The starting design is an antibody Fv modelled against a helical surface of a regulatory protein from Planctomycetota, possibly a single domain of it.

Target: MAKNEYSEYQKAVISGYYSNLDTIMLQKLSELVSELYLTDSQADSTSSPQAKKDRLWQRVHKAMINIRVPPAIIDHIMQKKDVVILAKNLQDWLSYKRKK

Starting design: VH: EVQLVESGGGLVQPGGSLRLSCAASGFRLFMFSMNWVRQAPGKGLEWVGEIGGLADRGTTHYAESVKGRFTISRDDSKNSLYLQMNSLKTEDTAVYYCARPVNLFSGLYGPNYNNGPWGQGTTVTVSS VL: DIVMTQTPLSLSVTPGQPASISCKSSQSLLNEYEYESLNWVLQKPGQSPQRLIYEASNRSSGVPDRFSGSGSGTDFTLKISRVEAEDVGVYYCMQNLYGGTFGQGTKLEIK

Structure prediction before any mutation:
């Protein structure tokens, strides 16, 4: 389900969590978004685009765990594996971090 | 070094078409929205349009004066922004700038990203 | 469409004196993230535009602290505490809440 289905309590918990996220880890996630977007090219005969995408999504998963993204959010992102959904979540996390 | 460089300007007759390019270097376009802005001779700055970043699915918006005639596109793999101008009018004569606005992602990469760089511009002249 | 109105459209200032430029928007510029979507842009003679202020009050890197921005909602102000010869040019406010819109510009000259 999209995050607009969260209760007011859940929204308050999520907002408080994201306001404390590490800027360096958010920068690393932004770089992974760029790499995921670029992997649709088949220029490298030594690796397939899908194998590279799978490794990148594993790194995204680990990064989200390391910065303690709420598990329901992690599960949603990893279920969809859509770089646009990841980018939108990263944008939202940045907005919460900049509030106070 | 963060840079934006416009190209493709020139002289064109009314009703003609022209395609402008904006090459970005020193940063990746992916997450950033981008603007086209123009300035007619002796006039003020006029926003032409924008294209959203990846989180906004590249949604475009245009000034009413160019809607239906101009199309903004991006190729993030080439780190480039484009402006296709069709059905050109003499009032489209201007210096055209590409610019990166300040957004949430600017703060991740240091204070240079908060400056919101502008290109040096490329001149379009629409004249009979 | 968000309309941006600047006053005055022209200023002549004695060096060392303060200057103030007003910008009004036809609707609130507060975005969904609670930041003001208001910028101040300077174009010096013969140069490309440059951003002075973003989010209503934040100076861009390298901008002298004699420049300050303030305001919220629909009313914004740029102040120069002591005008210097290098400050000549045209000052624009610009909203980036929905697309973009510039004010008409304020030309600053030295008396």
């Amino acid at each position: 389900m999209a995050k607009n289905e969260y209760s007011e309590y859940q929204k308050a918990v999520i907002s408080g969590y994201y306001s404390n996220l590490d800027t360096i880890m958010l920068q690393k996630l932004s770089e992974l978004v760029s790499e995921l977007y670029l992997t649709d090219s088949q220029a490298d005969s030594t690796s397939s685009p899908q194998a590279k995408k799978d490794r990148l999504w594993q790194r995204v998963h680990k990064a989200m765990i390391n910065i303690r993204v709420p598990p329901a959010i992690i599960d949603h992102i990893m279920q969809k594996k859509d770089v646009v959904i990841l980018a939108k979540n990263l944008q939202d996390w940045l907005s919460y971090k900049r509030k106070k | 070094e963060v840079q934006l460089v416009e190209s493709g300007g020139g002289l064109v007759q009314p009703g003609g078409s022209l395609r402008l390019s904006c090459a970005a270097s020193g940063f990746r376009l992916f997450m950033f929205s981008m603007n086209w802005v123009r300035q007619a001779p002796g006039k003020g700055l006029e926003w032409v349009g924008e294209i959203g970043g990846l989180a906004d699915r590249g949604t475009t918006h245009y000034a009413e004066s160019v809607k239906g005639r101009f199309t903004i596109s991006r190729d993030d793999s080439k780190n480039s922004l484009y402006l296709q101008m069709n059905s050109l009018k003499t009032e489209d004569t201007a210096v055209y700038y590409c610019a990166r606005p300040v957004n949430l992602f600017s703060g991740l990469y240091g204070p240079n990203y908060n400056n919101g760089p502008w290109g040096q511009g490329t001149t379009v002249t629409v004249s009979s | 469409d968000i309309v941006m109105t600047q006053t005055p459209l022209s200023l002549s200032v004695t060096p060392g004196q303060p200057a103030s430029i007003s910008c009004k928007s036809s609707q609130s510029l507060l975005n969904e993230y609670e930041y003001e979507s208001l910028n101040w842009v300077l174009q010096k003679p013969g140069q490309s535009p440059q951003r002075l202020i973003y989010e209503a009050s934040n100076r861009s890197s390298g901008v002298p602290d004699r420049f300050s921005g303030s305001g919220s909602g629909t009313d914004f102000t740029l102040k120069i505490s002591r005008v210097e010869a290098e400050d000549v040019g045209v000052y624009y406010c610009m909203q980036n809440l929905y697309g973009g819109t510039f004010g008409q510009g304020t030309k600053l000259e030295i008396k």

HC and LC mark the binder's heavy and light chains, and residues without either prefix belong to the target. Numbering runs sequentially along each chain and follows no antibody scheme. All structures and outcomes come from computation, not experiment.

The heavy chain makes most of the contacts. Its CDR-H1 and CDR-H2 loops sit around Tyr37, Val84 and Ala87, while CDR-H3 lays nonpolar side chains against Leu26, Leu90 and Leu94. The light chain meets Ser95 and Arg98. Each candidate is built on and compared with the template, meaning the best design so far.

## Candidate 1

HC Arg57 rests on Val84, and HC Leu108 on Leu26 and Leu94. Would HC p.Arg57Val with HC p.Leu108Tyr be worth keeping?

No, predicted binding declines sharply. No reliable pose emerges, but tyrosine may be too bulky for the leucine's place. The pair alone cannot show which mutation is responsible.

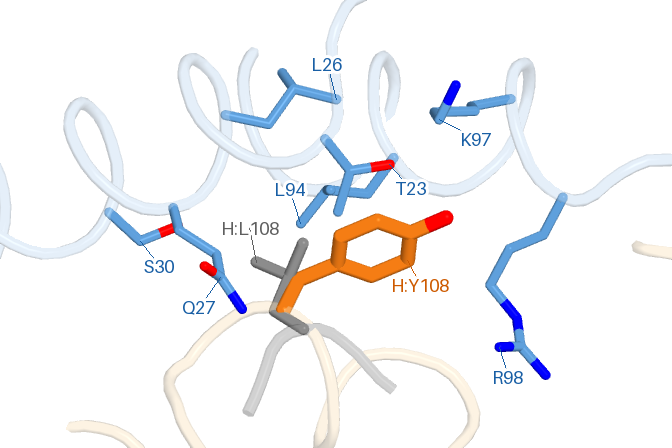
HC p.Leu108Tyr is shown with the old side chain gray, the new one orange, and target residues including Leu26 and Leu94 blue. Dashes in these pictures mark polar contacts in a single prediction; the description keeps to bonds found in a majority of the models.

## Candidate 2

LC Leu30, in CDR-L1, has no consistent contact with the target. Does LC p.Leu30Val make the binder stick better?

No, predicted binding stays roughly where it is, and the template stands. Valine also finds no lasting partner, which probably explains the indifference.

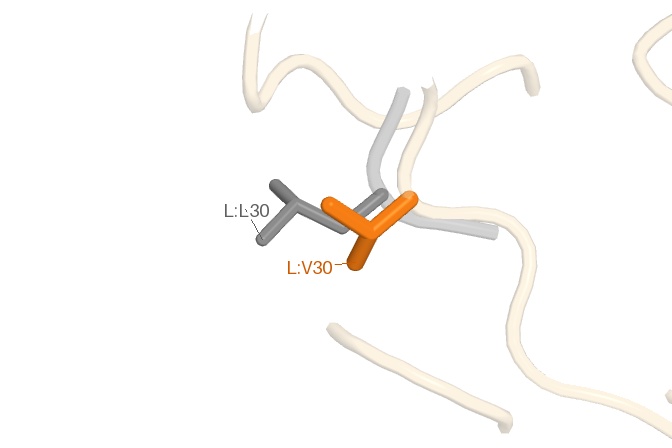
LC p.Leu30Val is shown with no target residue near enough to draw.

## Candidate 3

HC Phe105, in CDR-H3, lies against Leu90, Gln91 and Leu94, while LC Glu55, in CDR-L2, forms a salt bridge with Arg98. How do HC p.Phe105Ser and LC p.Glu55Asp together change binding?

They erode predicted binding severely, leaving the binder's placement uncertain. Serine gives up a broad nonpolar surface, and the shorter aspartate may struggle to reach Arg98. Either could contribute.

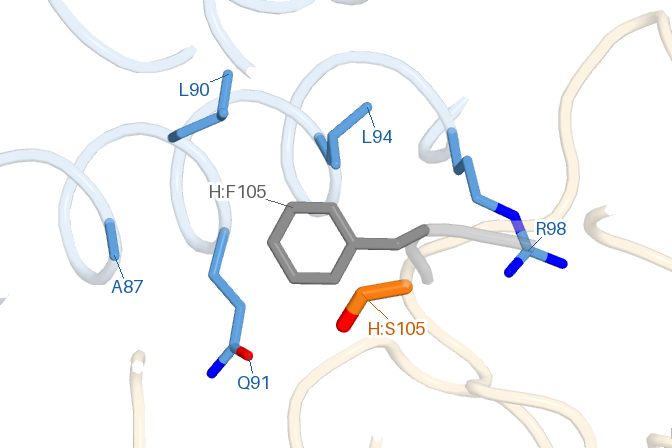
HC p.Phe105Ser is overlaid on the template's pose beside Leu90, Gln91 and Leu94.

## Candidate 4

HC Phe105 and HC Leu108 both touch Leu94. Would a candidate with HC p.Phe105Met and HC p.Leu108Ile bind more weakly than the template, or more strongly?

More weakly, the prediction says, and without a dependable pose. Both replacements are hydrophobic, which suggests that this patch also demands a particular shape.

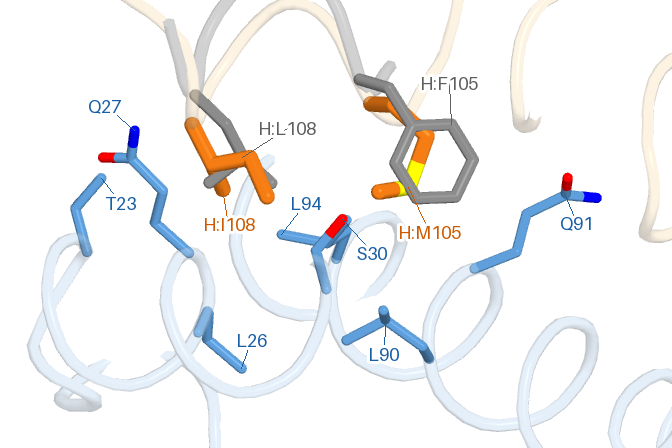
HC p.Phe105Met and HC p.Leu108Ile appear with Leu26, Leu90, Gln91 and Leu94.

## Candidate 5

HC Asp56, in CDR-H2, only grazes Gln91. Does HC p.Asp56Leu improve binding, or is it a liability?

It is a predicted liability, and the new contacts cannot be placed. So slight an original contact does not explain the loss, though aspartate may help shape the loop.

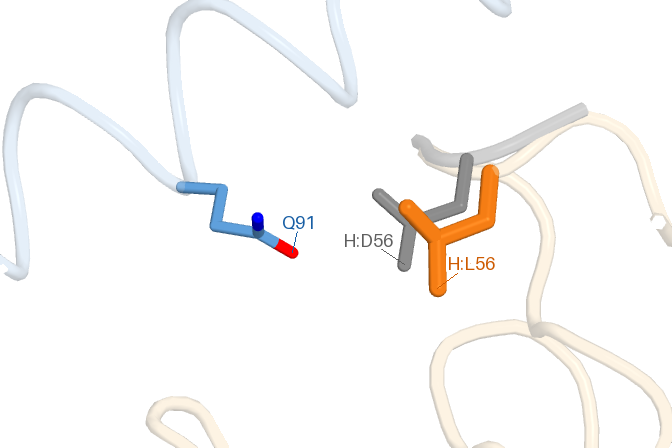
HC p.Asp56Leu is shown beside Gln91.

## Candidate 6

HC Asp56 brushes Gln91, and HC Leu108 meets Leu26 and Leu94. Would HC p.Asp56Tyr with HC p.Leu108Asn be expected to raise or lower binding?

The expected effect is to lower it, and no trustworthy pose results. A polar asparagine plausibly suits the target's leucines poorly, but losing the aspartate may also matter.

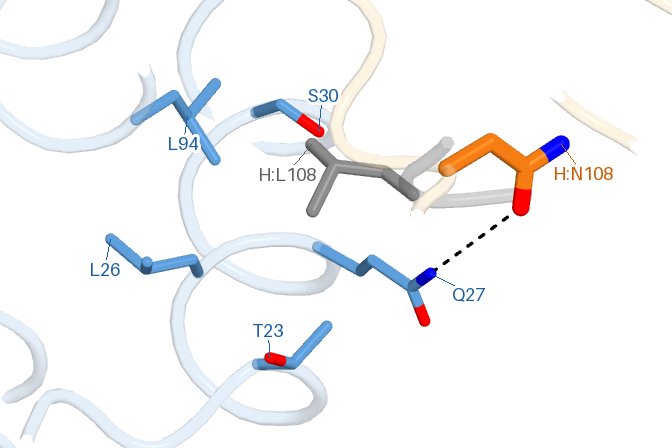
HC p.Leu108Asn appears with Leu26, Gln27 and Leu94.

## Candidate 7

HC Arg57 touches Val84, while HC Leu108 sits on the leucine patch. If HC p.Arg57Gln and HC p.Leu108Phe were adopted, would they be worth keeping?

No, predicted binding declines and the pose is unresolved. Phenylalanine is nonpolar, but its rigid ring may fit badly here. Its effect cannot be separated from the glutamine's.

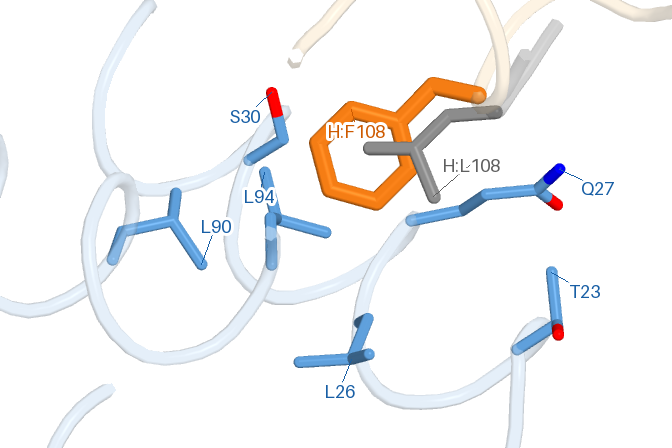
HC p.Leu108Phe is drawn near Leu26, Leu90 and Leu94.

## Candidate 8

HC Met31, in CDR-H1, contacts Ala87, and HC Leu108 contacts Leu26 and Leu94. Do HC p.Met31Ile and HC p.Leu108Ile make the binder stick better?

No, they make predicted binding worse, with no settled placement. Isoleucine branches close to the backbone, which could disturb packing at either site.

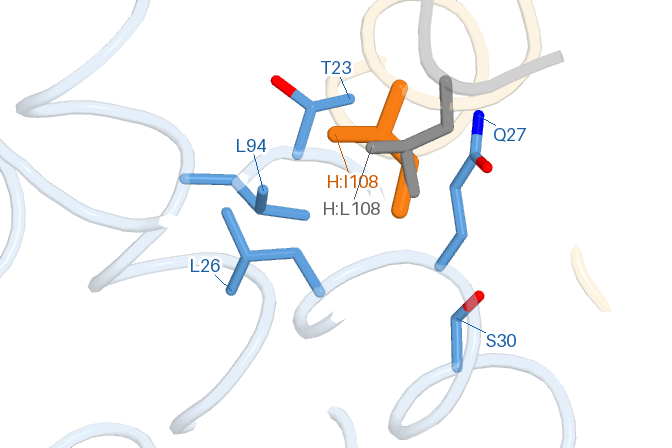
HC p.Leu108Ile is shown with Leu26, Gln27 and Leu94.

## Candidate 9

HC Leu54, in CDR-H2, nestles among Tyr37, Val83, Val84 and Ala87. How does HC p.Leu54Ile change binding?

It boosts predicted binding, and this candidate becomes the template. Isoleucine keeps the same partners. Elsewhere, HC Arg57 gains a salt bridge with Asp82, HC Ala55 leaves Gln91, and LC Tyr35 loses its hydrogen bond to the Arg98 backbone. The altered branching may seat the loop more comfortably.

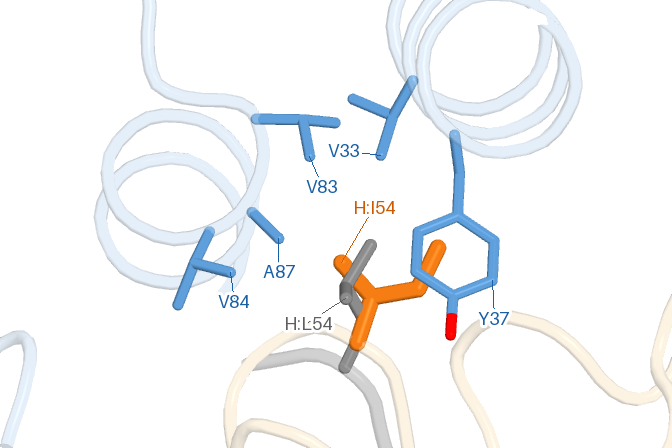
HC p.Leu54Ile appears among Tyr37, Val83, Val84 and Ala87.

## Candidate 10

HC Ile54 now occupies that largely nonpolar site. Would the HC p.Ile54Trp candidate bind more weakly than the template, or more strongly?

Far more weakly, by prediction, and it lacks a credible pose. Tryptophan's double ring is probably too large for a space that accepts leucine and isoleucine.

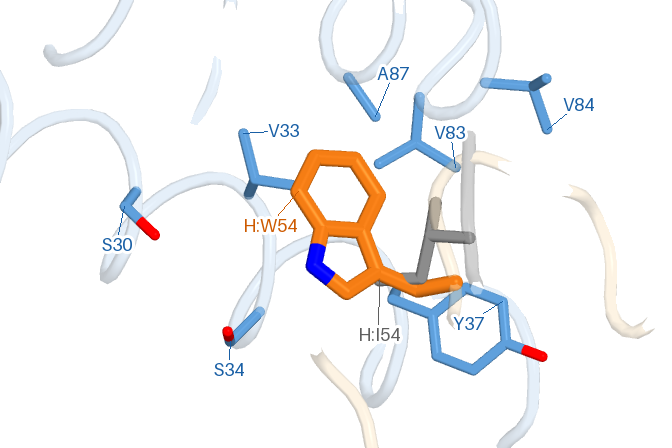
HC p.Ile54Trp is overlaid on the template's pose near Tyr37, Val84 and Ala87.

## Candidate 11

HC Tyr109, in CDR-H3, forms a hydrogen bond with Ser30. Does HC p.Tyr109Leu improve binding, or is it a liability?

It is a large predicted liability, and the binder cannot be positioned reliably. Leucine has neither the hydroxyl nor the reach of tyrosine, so losing that bond is a likely cause.

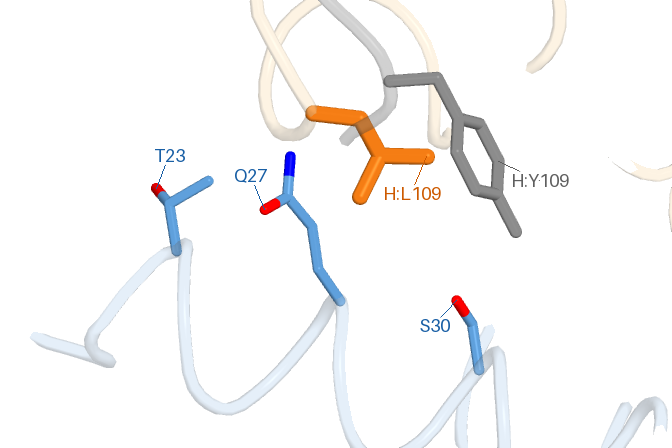
HC p.Tyr109Leu is drawn with Thr23, Gln27 and Ser30.

## Candidate 12

In the current template, HC Leu108 touches Leu26, Gln27 and Leu94. Would HC p.Leu108Gly be expected to raise or lower binding?

It is expected to lower it greatly, and no clear pose remains. Glycine removes the side chain, probably leaving a gap and loosening the loop.

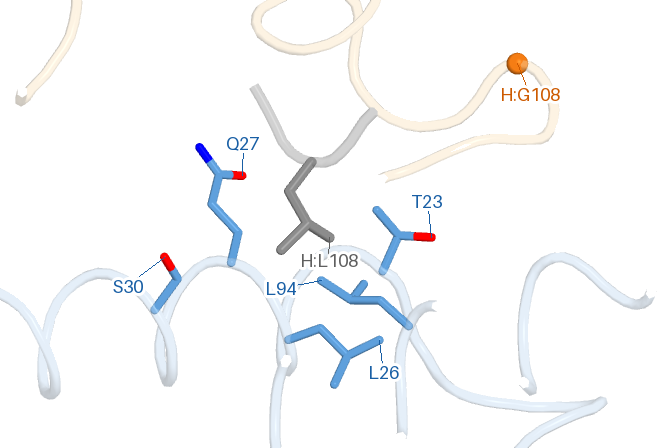
HC p.Leu108Gly is overlaid on the template's pose beside Leu26, Gln27 and Leu94.

## Candidate 13

LC Tyr33, in CDR-L1, now hydrogen-bonds to Lys88, Gln91 and Asp92 and leans on Asp92 and Ser95. Would LC p.Tyr33Met be worth keeping?

Yes, predicted binding improves, and the mutation joins the template. Methionine keeps the Ser95 contact and forms a backbone-to-backbone hydrogen bond with Lys100. LC Glu34 also reaches Lys100, LC Tyr35 regains its bond to Arg98, and HC Ala55 returns to Gln91, although HC Ile54 loses Val83. A flexible side chain may let the loop settle against the target's C-terminus, outweighing the tyrosine's lost bonds.

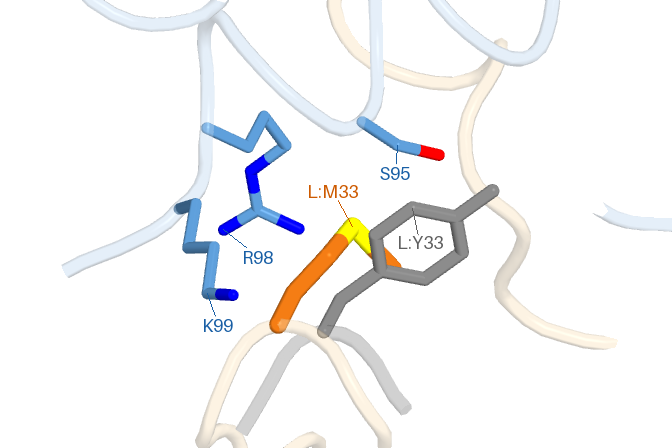
LC p.Tyr33Met appears near Ser95, Arg98 and Lys99, with the earlier binder overlaid on the candidate's pose.

## Candidate 14

HC Gly107, in CDR-H3, scarcely reaches Thr23, and LC Glu34, in CDR-L1, rests against Lys100. Do HC p.Gly107Leu and LC p.Glu34Gly make the binder stick better?

Yes, predicted binding improves greatly, and both enter the template. HC Leu107 lies against Arg98, and the LC Gly34 backbone hydrogen-bonds to Lys100. HC Arg28 picks up Leu38, HC Met31 trades Ala87 for Val33 and Ser34, and HC Ile54 loses Val84. Leucine may cover the arginine's nonpolar stem while glycine frees the backbone, but neither mutation can be credited alone.

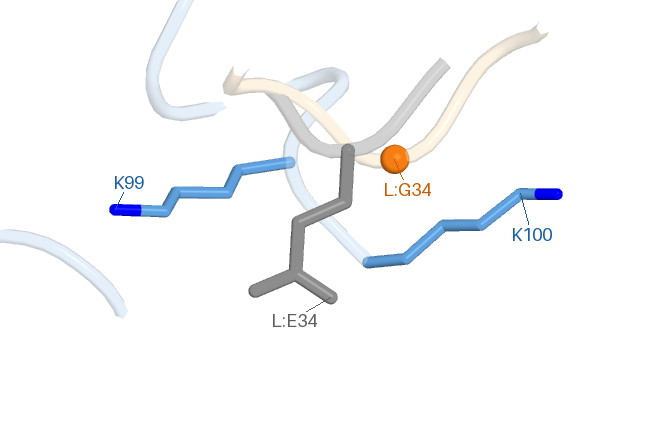
LC p.Glu34Gly is shown beside Lys99 and Lys100.

## Candidate 15

HC Phe30, in CDR-H1, covers Ser34, Tyr37 and Leu38. How does HC p.Phe30Ser change binding?

It leaves predicted binding about as is, so the template stays. Serine hydrogen-bonds to Ser34, and HC Ile54 recovers Val84. Meanwhile, HC Arg28 loses Leu38, HC Met31 loses Ser34, and framework residue HC Asp76 loses its hydrogen bond to Tyr37. The gains and losses seem to cancel.

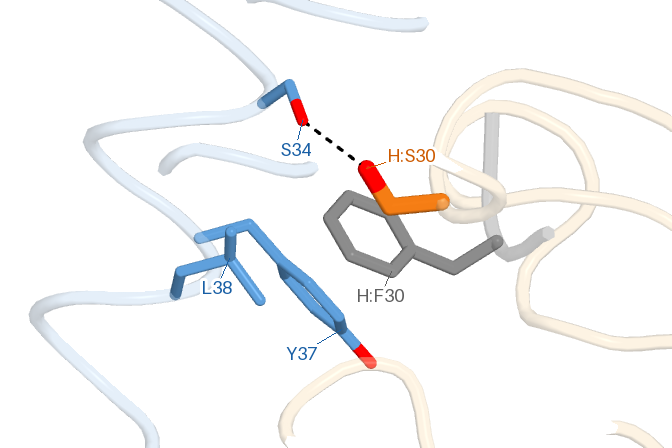
HC p.Phe30Ser appears with Ser34, Tyr37 and Leu38.

## Candidate 16

HC Arg57, in CDR-H2, lies against Val84. Would the HC p.Arg57Val candidate bind more weakly than the template, or more strongly?

Probably neither: predicted binding is roughly equal, and the mutation is not kept. Valine only skims Val84 and Lys88, so the arginine appears dispensable. This points to HC p.Leu108Tyr as the problem in candidate 1, although the template has since changed.

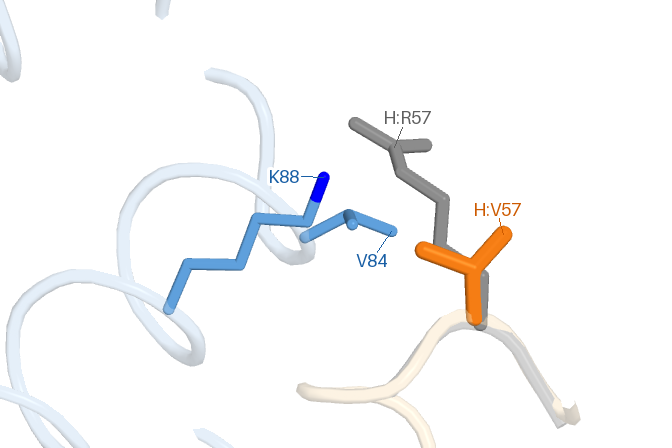
HC p.Arg57Val is drawn near Val84 and Lys88.

## The resulting design

The best design is candidate 14, carrying HC p.Leu54Ile, HC p.Gly107Leu, LC p.Tyr33Met and LC p.Glu34Gly. It is predicted to bind far better than the start, with a confidently modelled interface.

Final design: VH: EVQLVESGGGLVQPGGSLRLSCAASGFRLFMFSMNWVRQAPGKGLEWVGEIGGIADRGTTHYAESVKGRFTISRDDSKNSLYLQMNSLKTEDTAVYYCARPVNLFSLLYGPNYNNGPWGQGTTVTVSS VL: DIVMTQTPLSLSVTPGQPASISCKSSQSLLNEMGYESLNWVLQKPGQSPQRLIYEASNRSSGVPDRFSGSGSGTDFTLKISRVEAEDVGVYYCMQNLYGGTFGQGTKLEIK

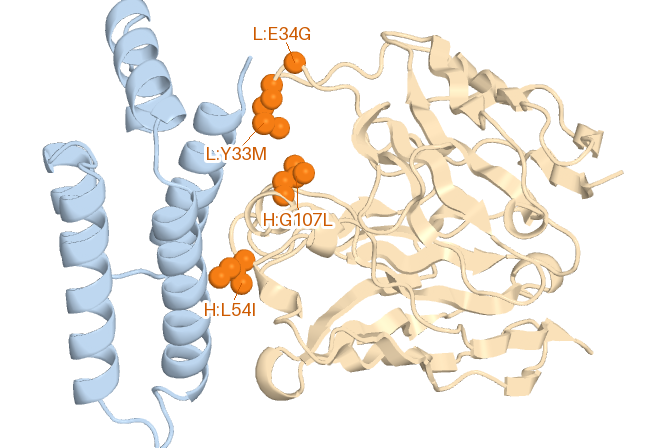
The whole final complex shows the target in pale blue, the binder in pale orange, and side chains that differ from the start as orange spheres.

The predictions favor a closely fitted nonpolar core, with HC Phe105 and HC Leu108 on the target's leucines and HC Tyr109 bonding to Ser30. The evidence for HC Phe105 comes only from paired mutations. Beside Tyr37 and Ala87, they favor a medium-sized branched side chain, HC Ile54.

At the target's C-terminal end, they favor flexible LC Met33 and the pairing of HC Leu107 with LC Gly34, which together supply packing on Arg98 and backbone hydrogen bonds to Lys100. The LC Glu55 salt bridge is retained. HC Phe30, HC Arg57 and LC Leu30 each tolerate the single replacement tried.

The predictions argue against putting a large ring in place of HC Ile54, swapping HC Asp56 or HC Tyr109 for leucine, and stripping the side chain from HC Leu108. Every candidate that alters HC Leu108, alone or in a pair, is predicted to bind worse.